Researcher: The target is a protein adenylyltransferase, with this sequence: MPPKNLTKNSILKLLNAHRTDFKQYSVKKLGLFGSYLNGKPKKNSDIDLFVELEKPTFDNYMELKFLLEGIFSRKIDLVTEGALKPALKYIKKEAAYAEVA

The starting antibody Fv, numbered sequentially along each chain, is: VH: QVQLVQSGAEVKKPGASVKVSCKAFGYTFTEYGMHWVRQAPGQGLEWVGWIYLKRGRTKYAQKFQGRVTMTRDTSISTAYMELSRLRSDDTAVYYCARFVLLGYSIANDVWGQGTMVTVSS VL: DIQMTQSPSSVSASVGDRVTIACRASQDILTNLNWYQQRPGKAPQLLIYAADTLESGVPSRFSGSGSGTDFTLTINSLQPEDFATYYCQQNKSGTPTFGGGTKLEIK

Modeller: All structures and effects on binding discussed here are computed, not measured.

Researcher: Take heavy-chain G33M+W50R+L101W with light-chain K92H. On the target, G33 grazes F58, W50 rests on F66, L101 meets F58 and Y61, and K92 forms salt bridges with D48 and D77. Is predicted binding tighter, looser or the same?

Modeller: Far looser, so the starting design remains the current lead. The mutant has no reliable placement on the target. Disturbing aromatic packing and charge pairing together may be too much, but no single change can be blamed.

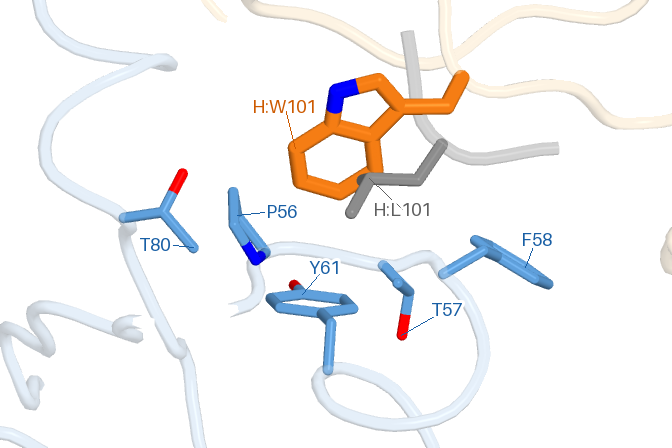
Heavy-chain L101W near target F58 and Y61, with the old side chain gray, the new one orange and target residues blue. Here and below, any dashes link polar atoms that lie close in one sampled model; the text follows the consensus of the predictions, so the two can differ.

Researcher: Light-chain G94, in CDR-L3, has no stable target contact. Does G94D leave binding intact?

Modeller: Yes, and it improves predicted binding, making this mutant the current lead. The aspartate lies against target K65. Its negative charge probably suits that lysine enough to offset the nearby acid, target E69.

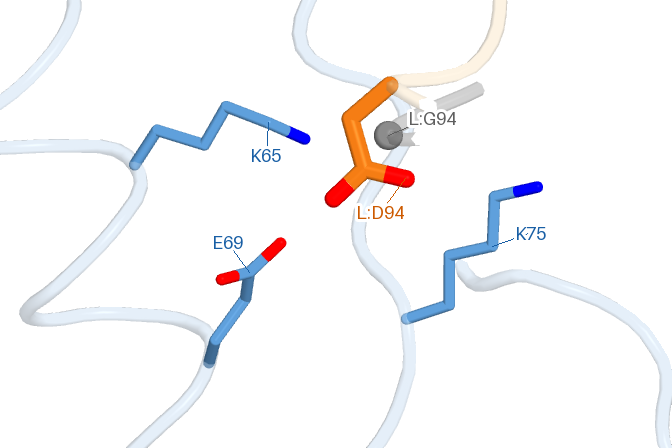
Light-chain G94D with target K65, E69 and K75.

Researcher: Heavy-chain R55, in CDR-H2, lies against target E63 and forms a salt bridge with it. Does R55L make a weaker binder?

Modeller: No, predicted binding is about unchanged, and R55 stays. Leucine still touches target E63, while heavy-chain K54 picks up the salt bridge, which may compensate for the missing arginine.

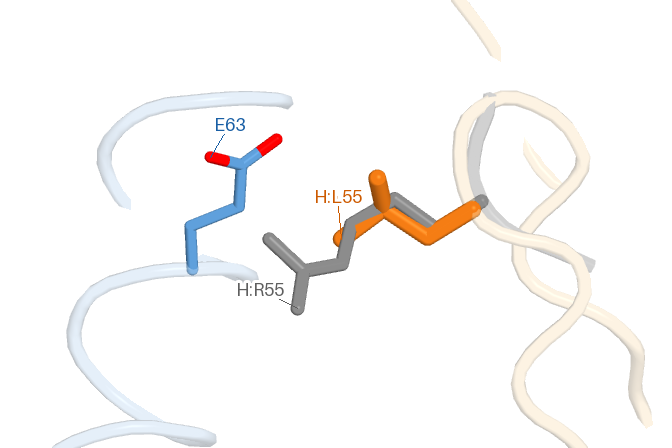
Heavy-chain R55L beside target E63.

Researcher: Heavy-chain W50 covers target M62 and F66. If W50T were built, would it beat the current lead?

Modeller: Probably not; it is predicted to fall short. Threonine makes no lasting contact, and heavy-chain Y52 loses its packing against target F58 and its hydrogen bonds to D59 and E63. The large indole seems both to cover this hydrophobic helix face and to support its neighbour.

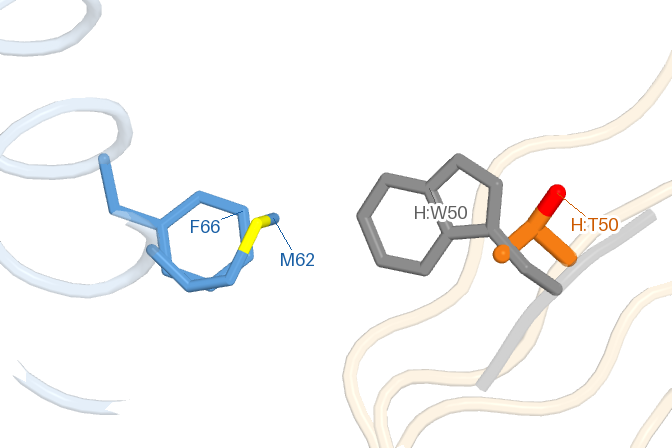
Heavy-chain W50T with target M62 and F66.

Researcher: Light-chain D52, in CDR-L2, forms a salt bridge with target K85. Is D52R an improvement?

Modeller: No; modelled binding is neither better nor worse, so D52 stays. Arginine reaches target P86 instead. Light-chain T31 and T53 lose contacts with target K85, and light-chain L30 leaves target L88. The contacts don't explain why these losses cost so little.

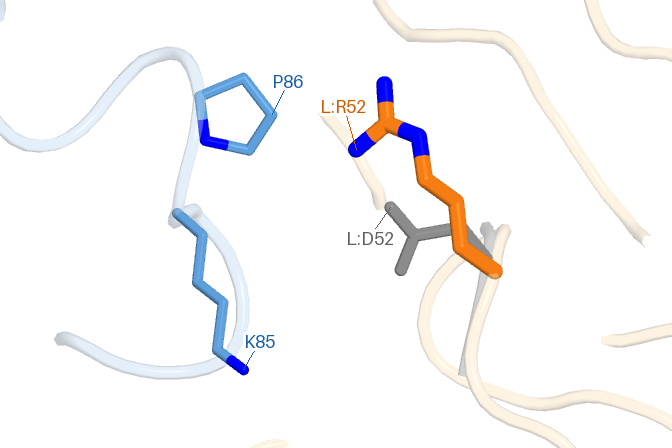
Light-chain D52R with target K85 and P86.

Researcher: Heavy-chain R57 rests on target F66 and pairs with target E69. What is the verdict on R57W: tighter, looser or the same?

Modeller: About the same in the prediction, and it isn't kept. Tryptophan retains the F66 contact without the salt bridge, while heavy-chain Y52 loses its own F66 contact. The new ring may make up for those losses.

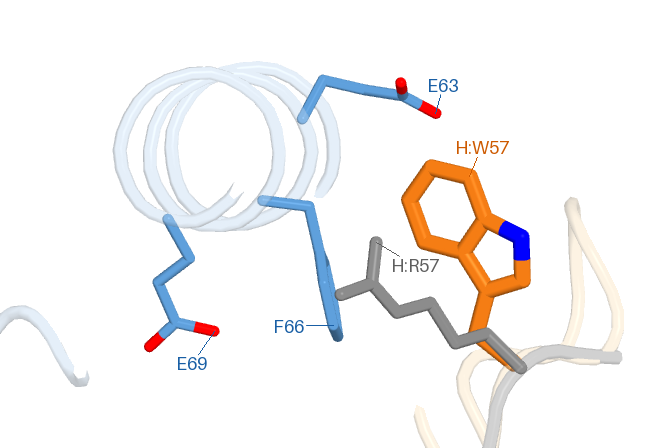
Heavy-chain R57W with target E63, F66 and E69.

Researcher: Consider heavy-chain Y32I+G33S+Y52W+R55K. Y32 and G33 skim target F58, and R55 pairs with target E63. Y52 sits among target F58, M62, E63 and F66, hydrogen-bonding to D59 and E63. Does binding survive intact?

Modeller: No, predicted binding is severely impaired. Heavy-chain S33 gains packing and K55 keeps the salt bridge, but W52 lacks the hydrogen bond to target E63. Heavy-chain W50, R57 and F99 also lose contacts. The bulkier ring might unsettle its neighbours, though its effect isn't isolated.

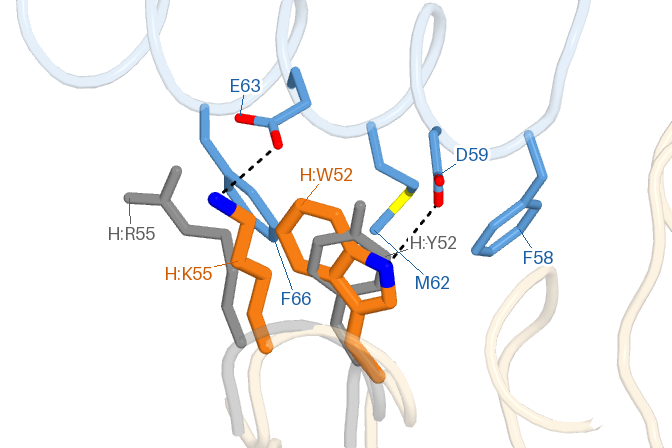
Heavy-chain Y52W+R55K with target F58, D59, M62, E63 and F66.

Researcher: Now heavy-chain Y52W+F99G with light-chain T31K+D94G. On the target, Y52 holds that same helix, F99 covers F58 and M62, T31 meets K85 and L88, and D94 touches K65. Is this mutant a weaker binder?

Modeller: Yes, it is predicted to be far weaker, with no trustworthy bound arrangement. It removes an aromatic ring and undoes the favourable aspartate, both plausible costs, but their shares can't be separated from the other changes.

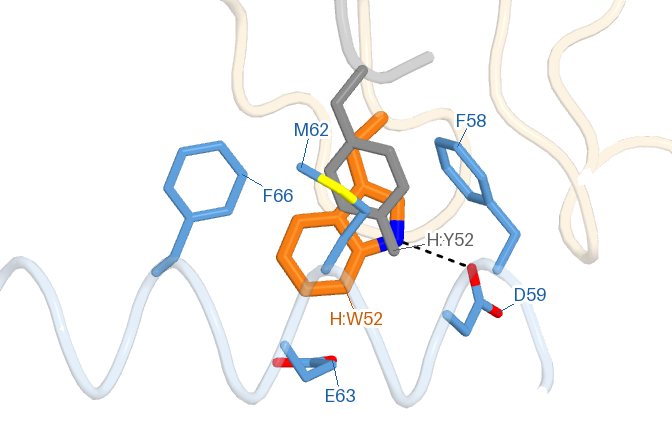
Heavy-chain Y52W with target F58, D59, M62, E63 and F66.

Researcher: Light-chain K92 bridges target D48 and D77. Would a K92N mutant outdo the current lead?

Modeller: Probably not; weaker binding is expected. Asparagine only brushes D77, and is presumably a poor partner for these acids because it is short and neutral. Heavy-chain W50 and F99 also lose their packing against target M62, as light-chain L30 does against target F33.

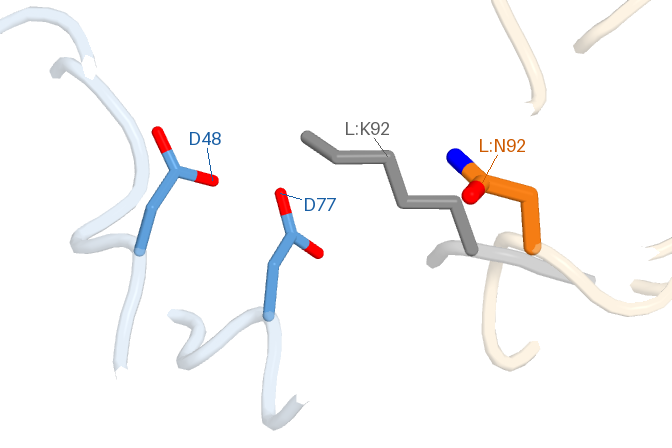
Light-chain K92N with target D48 and D77.

Researcher: Heavy-chain Y104, in CDR-H3, lies over target T80, G82 and A83. Does Y104E represent an improvement?

Modeller: Yes, a predicted improvement, and it becomes the current lead. Glutamate fits against target P56, T80 and G82. It hydrogen-bonds to T80 through both backbone and side chain, and to the backbone of G82. A carboxylate probably suits this start of a helix, where backbone NH groups need partners. Heavy-chain Y32 also settles onto target F58.

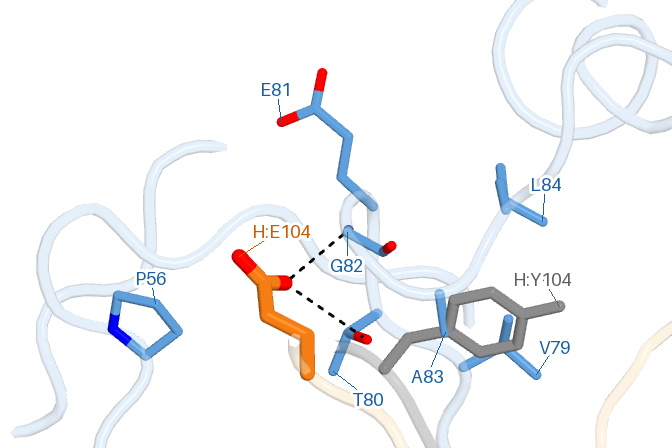
Heavy-chain Y104E with target P56, T80, G82 and A83.

Researcher: Take heavy-chain E104D with light-chain T31S+D94R+T95D. On the target, E104 bonds to T80 and G82, T31 contacts A83, K85 and L88, D94 meets K65, and T95 grazes K75. Tighter, looser or the same?

Modeller: Much looser, as computed. Heavy-chain D104 loses a hydrogen bond to target T80, and light-chain S31 retains only target K85. Light-chain R94 pairs with target E69, while heavy-chain R57 loses that pairing. The shorter acid and the charge reversal could each contribute.

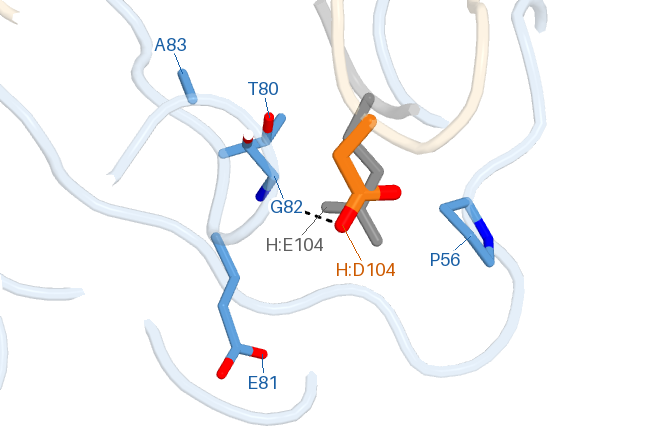
Heavy-chain E104D with target P56, T80 and G82.

Researcher: Heavy-chain F99 presses against target F58 and M62. Does F99L leave binding intact?

Modeller: No, it impairs predicted binding. Leucine reaches F58 but not M62, and heavy-chain I106 replaces heavy-chain Y32 against F58. Being hydrophobic seems insufficient here without the breadth of the ring.

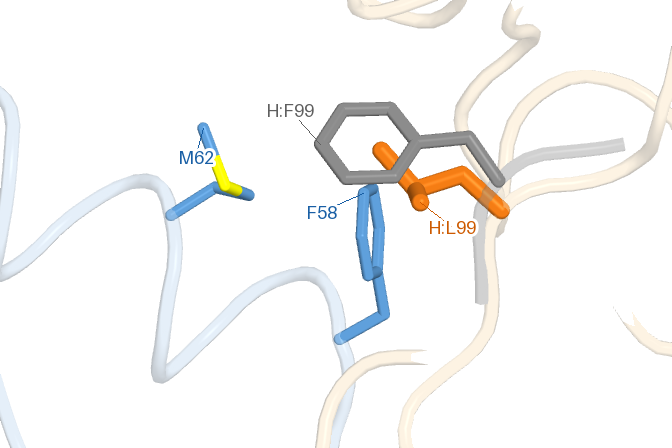
Heavy-chain F99L with target F58 and M62.

Researcher: Does heavy-chain F99G, at that same contact with target F58 and M62, weaken the binder?

Modeller: Yes, greatly, according to the prediction. Glycine scarcely reaches F58, and heavy-chain I106 again takes over from Y32. The decline from phenylalanine through leucine to glycine suggests that this space needs filling, so F99 stays.

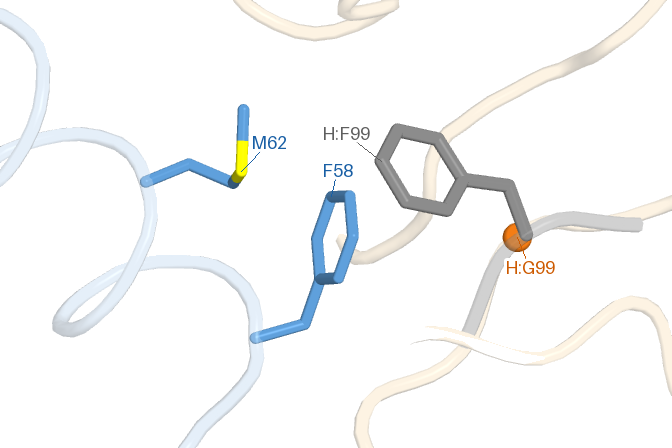
Heavy-chain F99G with target F58 and M62.

Researcher: Heavy-chain E104 touches target P56 and hydrogen-bonds to T80 and G82. If built, would E104T beat the current lead?

Modeller: Probably not; its modelled binding falls short. Threonine keeps the bond to the G82 backbone and touches target A83, but gives up P56 and T80. Heavy-chain Y32 loses its packing against target F58. Glutamate's reach and charge probably both help.

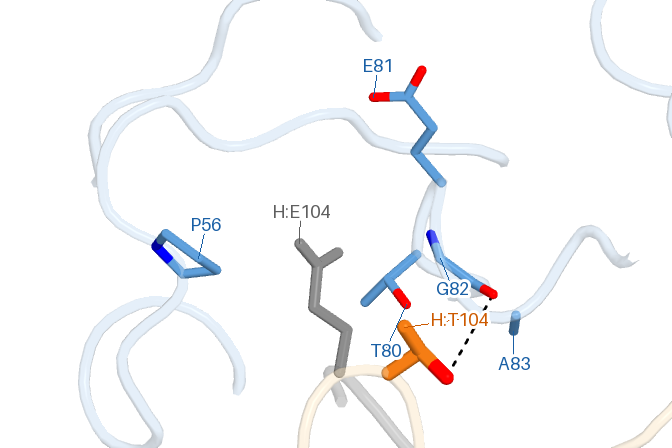
Heavy-chain E104T with target P56, T80, G82 and A83.

Researcher: Light-chain D94 sits against target K65, close to the like-charged target E69. Is D94K an improvement?

Modeller: No, a large predicted regression. Lysine forms a salt bridge with E69, and heavy-chain E104 gains a hydrogen bond to the backbone of target E81, so the new bonds don't explain it. The lysine also lies against K65, however, and repulsion there may outweigh them.

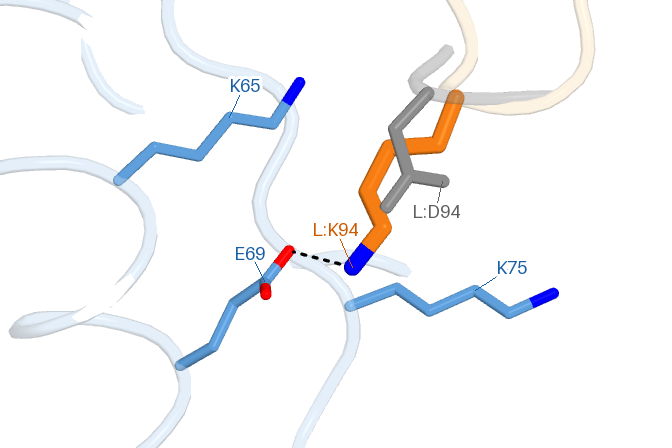
Light-chain D94K with target K65, E69 and K75.

Researcher: Heavy-chain R57 still contacts target F66 and E69. What is the verdict on R57K?

Modeller: Predicted binding is about the same, so R57 stays. Lysine keeps the F66 packing but not the E69 salt bridge, and heavy-chain R55 also reaches F66. As with tryptophan here, that bridge appears dispensable.

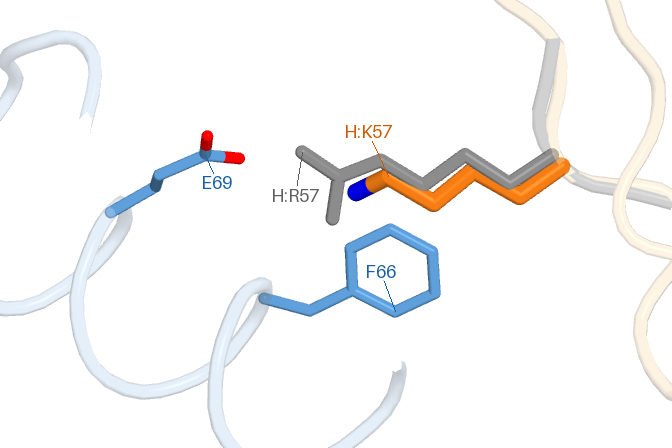
Heavy-chain R57K with target F66 and E69.

Researcher: Consider heavy-chain S105T with light-chain T31S+N32L+N91S. S105 grazes target A83. T31 bonds to the A83 backbone and touches target K85 and L88, while N32 and N91 have no consistent contact. Is binding left intact?

Modeller: Yes, and it is predicted to improve, so all these changes join the current lead. Heavy-chain T105 now rests on target A83, and light-chain L32 brushes target V79 and A83. Light-chain S31 keeps only target K85, light-chain S91 makes no firm contact, and light-chain L30 leaves target L88. A better nonpolar fit around A83 is plausible, but no change can be credited alone.

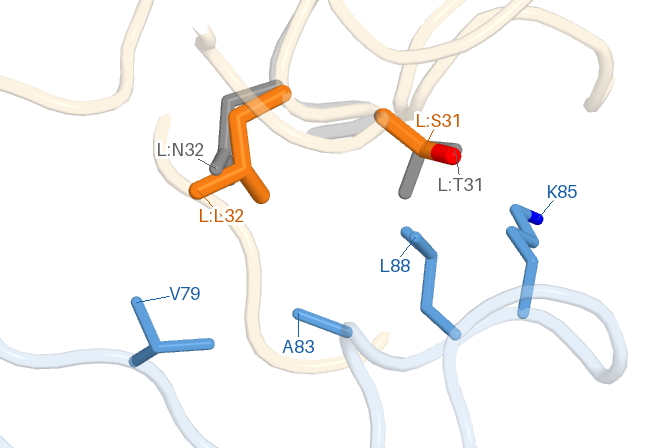
Light-chain T31S+N32L with target V79, A83, K85 and L88.

Researcher: Light-chain T95 now hydrogen-bonds to target K75. Does T95P make a weaker binder?

Modeller: No, a stronger one in the prediction, and it is kept. Proline hardly meets K75, but the backbone of light-chain D94 now hydrogen-bonds to it, and light-chain S93 bonds to target D77. D94 moves clear of target E69, while giving up its packing against K65 and a salt bridge with K75. Proline's restricted backbone may hold the loop in a better shape.

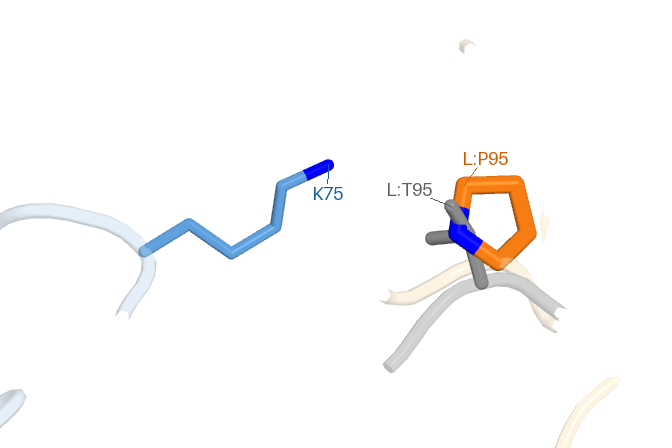
Light-chain T95P beside target K75.

Researcher: Which design is best overall?

Modeller: That mutant, which is predicted to bind far better than the start. It carries heavy-chain Y104E+S105T and light-chain T31S+N32L+N91S+G94D+T95P.

Its sequence is: VH: QVQLVQSGAEVKKPGASVKVSCKAFGYTFTEYGMHWVRQAPGQGLEWVGWIYLKRGRTKYAQKFQGRVTMTRDTSISTAYMELSRLRSDDTAVYYCARFVLLGETIANDVWGQGTMVTVSS VL: DIQMTQSPSSVSASVGDRVTIACRASQDILSLLNWYQQRPGKAPQLLIYAADTLESGVPSRFSGSGSGTDFTLTINSLQPEDFATYYCQQSKSDPPTFGGGTKLEIK

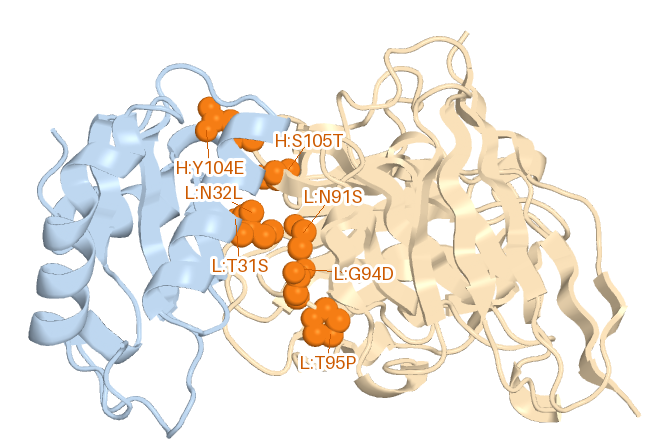
The final complex, with the target pale blue, the binder pale orange and side chains that differ from the start as orange spheres.

Researcher: What does this target want from a binder?

Modeller: The predictions favour aromatic cover for target F58, M62 and F66, supplied by heavy-chain W50, Y52 and F99, although Y52 is never changed alone. Around that core, they favour glutamate at heavy-chain 104 for target T80 and G82, lysine at light-chain 92 for target D48 and D77, and aspartate at light-chain 94, which ends up in a salt bridge with target K65. Proline at light-chain 95 helps, as does the group of changes that includes heavy-chain T105 and light-chain L32.

Heavy-chain 55 and 57 and light-chain 52 tolerate the single changes tried, despite losing salt bridges. The predictions argue against shrinking heavy-chain W50, F99 or E104, neutralising light-chain K92, or putting a positive charge at light-chain 94, even when it makes a new salt bridge.